Scientist: How does a small helical binder grip a site made mostly of loops, where acidic side chains and exposed backbone lie among aromatic rings and prolines?

Colleague: It has to cover the nonpolar surfaces while giving partners to the polar groups it buries. Here the target is a bacterial 3-keto-disaccharide hydrolase domain-containing protein. All structures and shifts in binding are computed, with no measurement to confirm them.

Scientist: The target sequence is MFNGKDLDGWQQVGPGSFVVKNGMMKTEGGMGMLWYTREKIARATIRVVFRLTARESDSGVFIRIPEKPTEPWMPINRGYEVEIGDWPDDYSCTGVLYTFTKALARPIKPVGEWNTMDITIDGPHSIVYLNGVKVTDFAEGQPVPAKPPGSHDPDRGPRPDTGFIGLQNHPGSEVYFKEVSVTPLPR

The starting minibinder, our first baseline, is MLELLAELIERSKDRPIMKDVLEFLDYLFGRGRLASRAGNLKRFIEQLLRREPPEAFTPAEREFLEQVAAGAYDRARVREAIRRYAQ

Co-folded model of the target and the binder:
């Protein structure tokens, strides 16, 4: 998906940006979503190799986005965010479906080191491994925490089996990505 | 506060930089993330103030941004800055 040279096949929405430097993408500016335009993803594993530059670095891999984004907030509300961040909350740390699932493990490497995250989308099933350790094992229909009344937490309800994917730019944050690739599941 | 931020965002539809800041504040307040993301908020605003030419901001906008960045680690100061800017 990422070609290592430019953002061909990707589109930026929102005020933030991803810039390509030395074969990597990095986040810059305000809130944004860089989404892959060539196809929706189904029955595949997405590999994301990323590096945090600070303790407060924050980003995310959005999956199961139902429609082409025109702004960065719809994917938050109607997709799943696979969190990228070293936060103490088990529903808001790397590899969880942000606010939906509790982390099974916290195998994030120290700031400055490369992490490999494998996100498997298989029908209603979303599985996340971080550095070879399972963090998330979720299927549609499993109970999730209720959306707090009046909050901006993501809307509850099922996401599609086939959807777009994207990367979040979080304001005041810097994350590097050197690989974003897709491998179809067998069959 | 979320109602006030929604109003300010609408008032700022022709001010892209201010709309971006207000939407980020709306996100932080609406998710209870202001305390944990105070450093991100401060850094984002300070970067905006350094990158943009002085004429990119009205005096009221600049005062607001400076107040939020200075008070980023204090929820009451951020709330006060937003209320002042709304007047």
């Amino acid at each position: 998906m990422f070609n290592g040279k430019d953002l061909d096949g990707w589109q930026q929405v929102g005020p933030g940006s991803f810039v390509v430097k030395n074969g990597m993408m990095k986040t810059e500016g305000g809130m944004g979503m860089l989404w892959y335009t060539r196809e929706k993803i189904a029955r595949a594993t997405i590999r994301v190799v990323f590096r945090l530059t600070a303790r407060e670095s924050d980003s995310g891999v959005f999956i199961r986005i139902p429609e082409k984004p025109t702004e960065p907030w719809m994917p938050i509300n109607r997709g799943y965010e696979v969190e990228i961040g070293d936060w103490p909350d088990d529903y808001s740390c790397t590899g969880v479906l942000y606010t939906f699932t509790k982390a099974l493990a916290r195998p994030i490497k120290p700031v400055g080191e490369w992490n490999t995250m494998d996100i498997t989308i298989d029908g209603p099933h979303s599985i996340v491994y971080l550095n070879g350790v399972k963090v998330t094992d979720f299927a549609e229909g499993q109970p999730v925490p209720a959306k707090p009344p009046g909050s901006h937490d993501p809307d509850r309800g099922p996401r599609p089996d086939t959807g777009f994917i994207g990367l979040q730019n979080h304001p005041g944050s810097e994350v590097y990505f050197k690989e974003v690739s897709v491998t179809p599941l067998p069959r | 506060m979320l109602e006030l931020l929604a109003e300010l965002i609408e008032r700022s539809k022709d001010r892209p930089i201010m709309k971006d800041v207000l939407e980020f504040l709306d996100y932080l307040f609406g998710r209870g993330r202001l305390a944990s993301r105070a450093g991100n908020l401060k850094r984002f605003i300070e970067q905006l103030l350094r990158r943009e030419p002085p004429e990119a901001f009205t005096p009221a906008e600049r005062e607001f941004l400076e107040q939020v960045a200075a008070g980023a680690y204090d929820r009451a100061r951020v709330r006060e800055a937003i209320r002042r800017y709304a007047q």

What does the binder mutation Glu55→Ser do?

Colleague: It ranks better and becomes the baseline. Neither residue makes steady contact with the target from this loop position, so the contacts don't explain the gain.

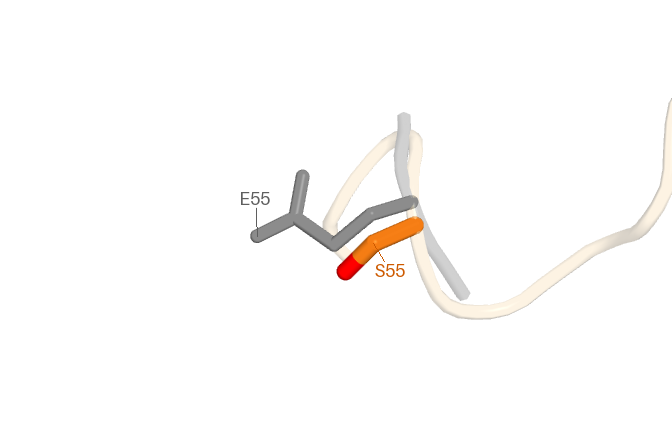
Glu55→Ser, with no target residue near enough to draw; close-ups show the old side chain in gray, the new in orange and target residues in blue. Here and below, any dashes link polar atoms that lie close in one sampled model; the text counts only contacts that most of the models share.

Scientist: And Asp20→Gln, in helix 2?

Colleague: Predicted binding is stronger, so it is carried forward. Both side chains rest against target Pro15. A longer, neutral amide may sit more comfortably by that nonpolar ring than a carboxylate does.

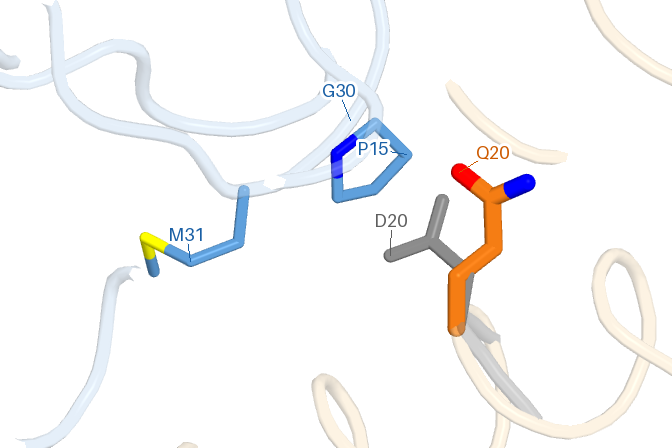
Asp20→Gln with target Pro15, Gly30 and Met31.

Scientist: What about Gln20→Leu at the same position?

Colleague: It ranks far worse, and Gln20 stays. Glutamine lay against target Pro15, whereas the leucine variant cannot be placed reliably on the target. Losing the charge is evidently not enough: an unbranched side chain with a polar tip may matter too.

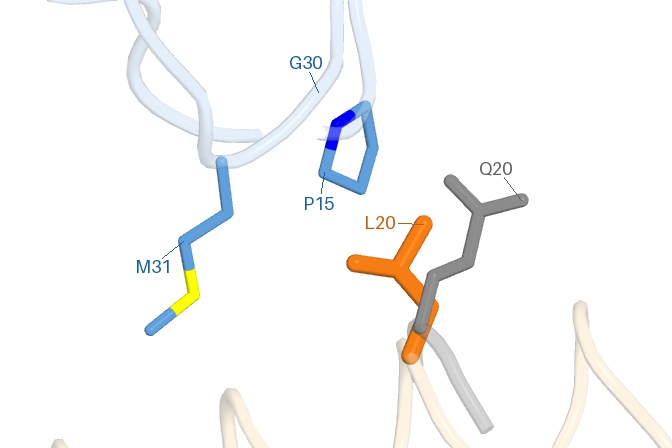
Gln20→Leu with target Pro15, Gly30 and Met31.

Scientist: How does Gly39→Val fare in helix 3?

Colleague: It is predicted to destabilize the complex greatly and is dropped. Glycine only grazes target Glu56, and with valine the binding mode is uncertain. There may be no room for a branched side chain.

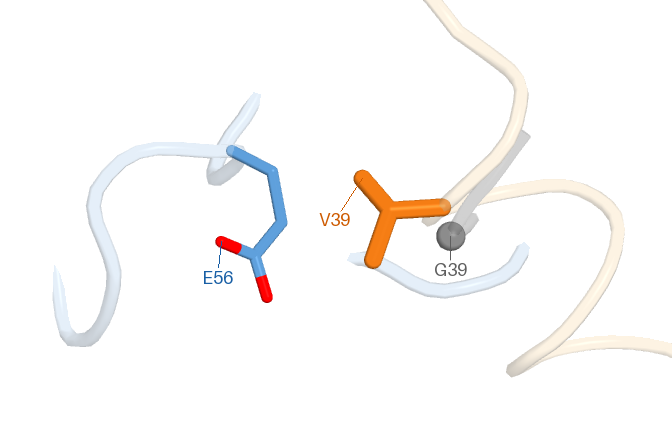
Gly39→Val with target Glu56.

Scientist: And Ser36→Asp, in the loop before that helix?

Colleague: Predicted binding is much weaker, so serine remains. Aspartate still touches target Trp87, but binder Phe44 loses contact with target Gly29. A negative charge may be unwelcome against the indole, near the site's acidic residues.

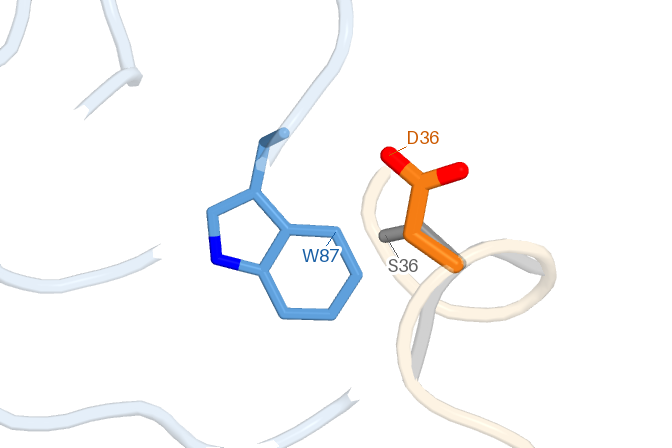
Ser36→Asp with target Trp87.

Scientist: What happens with Phe24→Met in helix 2?

Colleague: It ranks far below the baseline. Phenylalanine lies against target His170 and Pro171, while methionine keeps only the proline. Binder Asn40 also loses its hydrogen bond to the backbone of target Gly172. A flat ring probably fills this space better than a flexible chain.

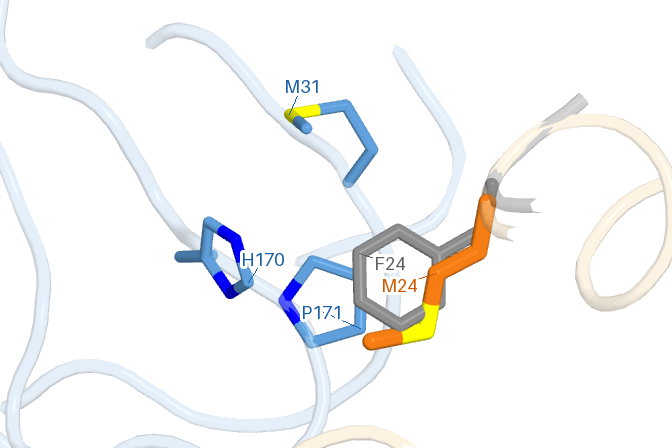
Phe24→Met with target Met31, His170 and Pro171.

Scientist: Leu2→Pro, at the start of helix 1?

Colleague: Predicted binding weakens, and leucine is retained. It brushes target Gly150 and His152, while proline makes no lasting contact. Even this light touch may help, or proline may alter how the helix begins.

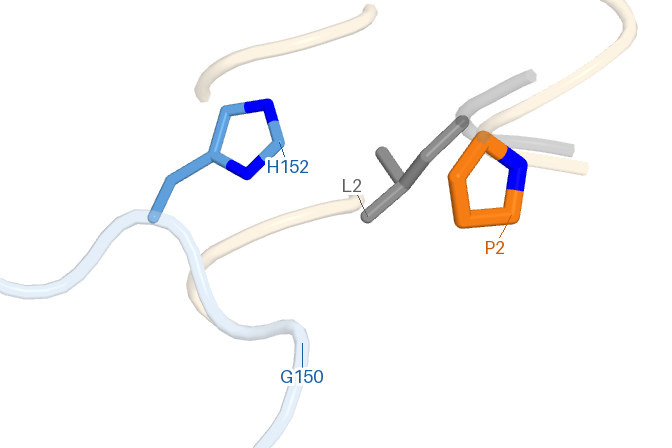
Leu2→Pro with target Gly150 and His152.

Scientist: Back in the loop, what does Ser36→Met give?

Colleague: It ranks worse and is set aside. The contact with target Trp87 persists and binder Arg37 gains a hydrogen bond to target His170, but binder Phe44 again leaves target Gly29. With aspartate also disfavored, I infer that larger side chains here shift the binder's seating.

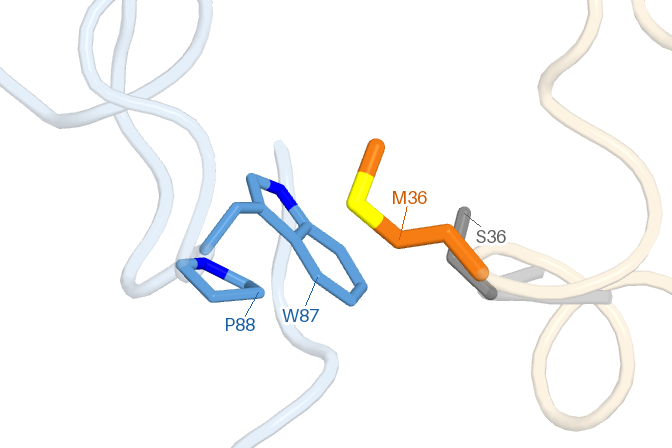
Ser36→Met with target Trp87 and Pro88.

Scientist: How about Asp26→Lys in helix 2?

Colleague: The complex is predicted to be far less stable, so aspartate stays. It hydrogen-bonds to target His152, and the lysine variant has no dependable placement. Lysine cannot accept a hydrogen bond through its charged tip, which may be what this histidine requires.

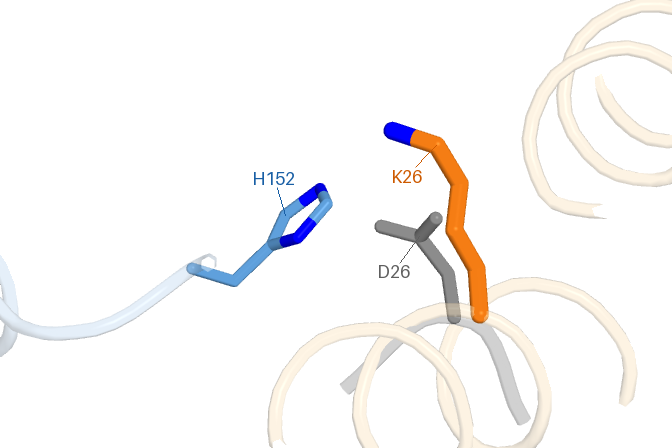
Asp26→Lys with target His152.

Scientist: And Asn40→Lys in helix 3?

Colleague: This ranks much worse and is discarded. Asparagine hydrogen-bonds to the backbone of target Glu56 and Gly172 and nestles against His170 and Gly172. With lysine, the arrangement of the complex is unresolved. A compact amide probably fits where a long cation cannot.

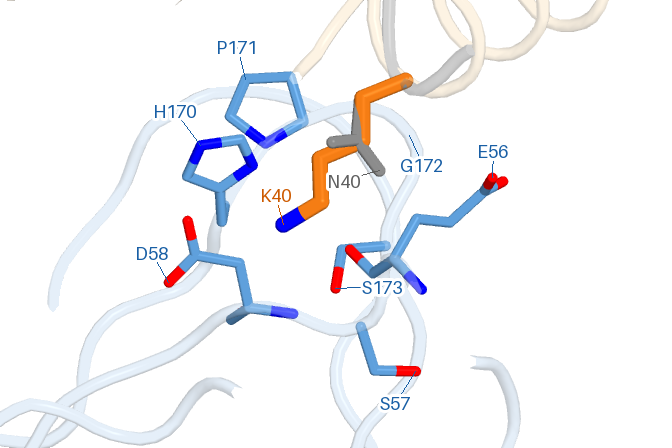
Asn40→Lys, overlaid on the earlier design's pose, with target Glu56, Asp58, His170 and Gly172 among the residues drawn.

Scientist: What does Arg43→Leu do, one turn along?

Colleague: Predicted binding drops sharply, and arginine stays. In this baseline it leans on target Gly172, while leucine leaves the docking in doubt. In the starting design arginine also forms a salt bridge with target Glu56, so its charge and reach may both count.

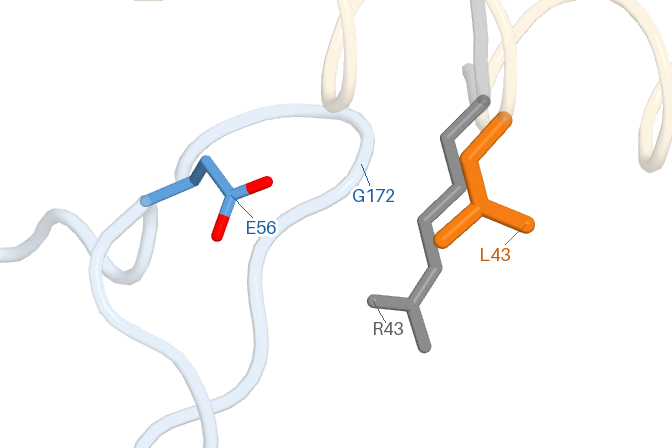
Arg43→Leu with target Glu56 and Gly172.

Scientist: What about the binder's Gly30→Met, in helix 2?

Colleague: It is predicted to destabilize the complex and is not kept. Glycine's backbone hydrogen-bonds to that of target His152, whereas methionine merely presses against that residue. Binder Asp26 also loses its bond to His152, and binder Ser36 leaves target Trp87. The added bulk seems to prevent a close approach.

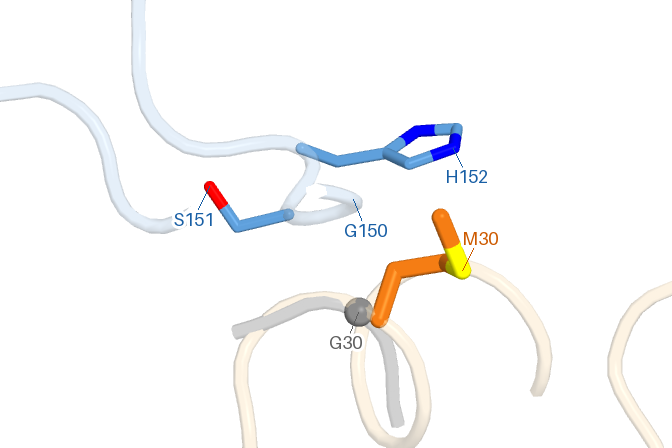
Binder Gly30→Met with target Gly150, Ser151 and His152.

Scientist: And next door, Arg31→Glu?

Colleague: It ranks far worse, leaving the baseline unchanged. Arginine lies against target Tyr98 and His152 and hydrogen-bonds to the latter's backbone. No trustworthy complex emerges with glutamate, which cannot donate a side-chain hydrogen bond and may be repelled by target Asp153.

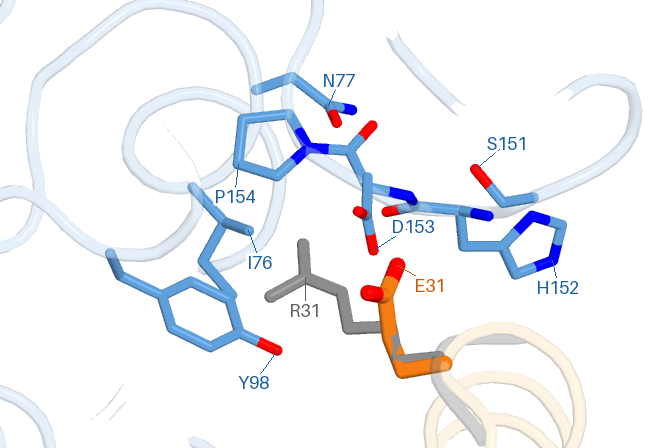
Arg31→Glu, overlaid on the earlier design's pose, with target Tyr98, His152 and Asp153 among the residues drawn.

Scientist: How does Arg37→Met fare in the loop?

Colleague: Predicted binding is far weaker, so it is dropped. Arginine forms salt bridges with target Asp58 and Glu83 and rests on Trp87. The methionine variant's position is uncertain. It could cover the indole, but would presumably leave those acids without a polar partner.

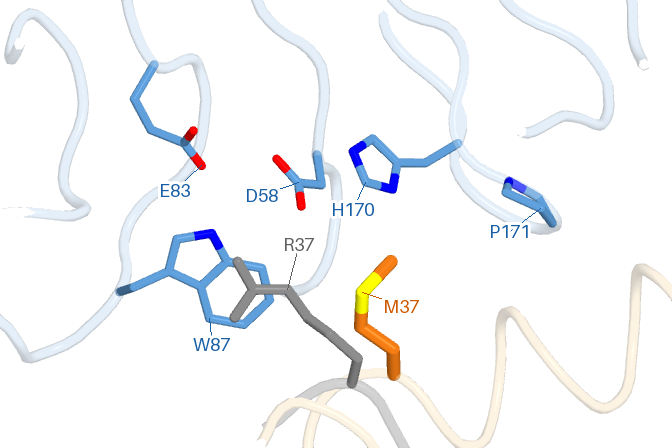
Arg37→Met with target Asp58, Glu83, Trp87, His170 and Pro171.

Scientist: What about Arg31→His?

Colleague: It is predicted to stabilize the complex and joins the baseline. Histidine preserves arginine's contacts with target Tyr98 and His152, including the backbone hydrogen bond, and adds a hydrogen bond to Tyr98. A flat group that can donate hydrogen bonds seems to matter more than a full positive charge.

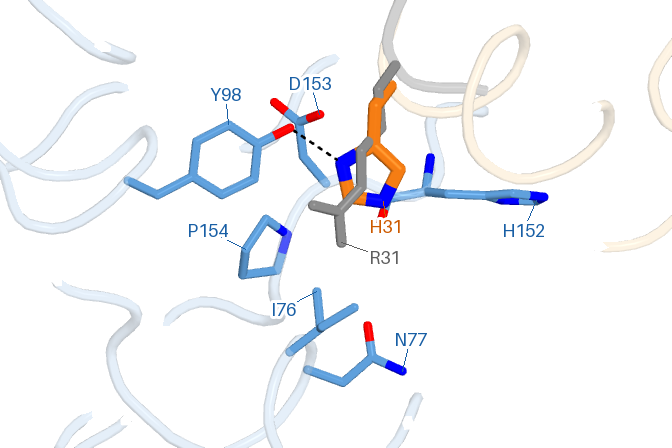
Arg31→His with target Ile76, Asn77, Tyr98, His152, Asp153 and Pro154.

Scientist: And Phe24→Tyr/Arg37→His together?

Colleague: The pair ranks better and is kept. Tyr24 retains the ring contacts with target His170 and Pro171, reaches Met31 and hydrogen-bonds to His170. His37 trades the salt bridges for a hydrogen bond to target Asp58, stays on Trp87 and also touches His170. That target histidine gains contact with binder Tyr27 and loses it with binder Asn40. Unlike the methionines, these residues preserve a ring at 24 and polarity at 37, but neither mutation can be credited separately.

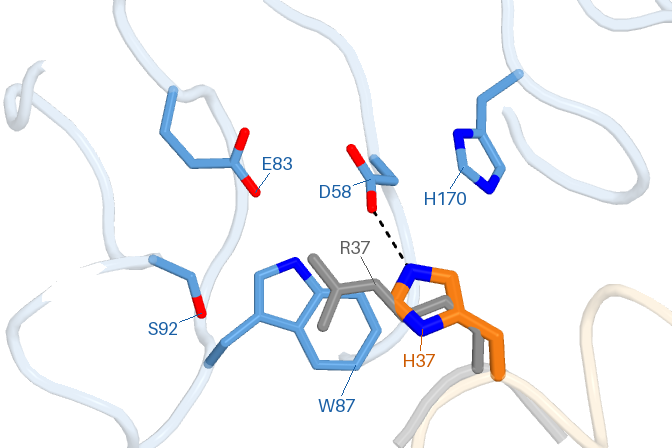
Arg37→His with target Asp58, Glu83, Trp87, Ser92 and His170.

Scientist: Which design is best overall?

Colleague: The one carrying Asp20→Gln/Phe24→Tyr/Arg31→His/Arg37→His/Glu55→Ser. It ranks far better than the start, and its interface is predicted with confidence. Its sequence is MLELLAELIERSKDRPIMKQVLEYLDYLFGHGRLASHAGNLKRFIEQLLRREPPSAFTPAEREFLEQVAAGAYDRARVREAIRRYAQ

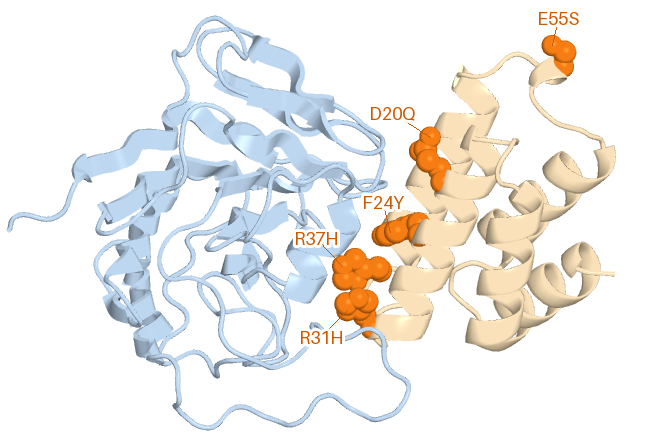
The final complex, with the target in pale blue, the binder in pale orange and side chains that differ from the start as orange spheres.

Scientist: So what does this target want from a binder?

Colleague: Along binder helix 2, the predictions favor aromatic rings at 24 and 27 over target Met31 and His170, and glutamine at 20 beside Pro15. Target His152 is best met by aspartate at 26, glycine at 30 and histidine at 31, which also bonds to Tyr98.

In the loop, they favor a small serine at 36 against target Trp87 and a hydrogen-bond donor at 37 facing Asp58. In the final model, binder Arg33 supplies salt bridges to target Asp58 and Glu83, though its role is untested. In helix 3, glycine at 39, asparagine at 40 and arginine at 43 suit the surface around target Glu56 and Gly172, with binder Phe44 covering target Gly30 and Pro171.

The predictions argue against bulk at 30, 36 or 39, charge reversal at 26 or 31, lysine at 40, proline at 2, losing the ring at 24, and nonpolar replacements at 20, 37 or 43.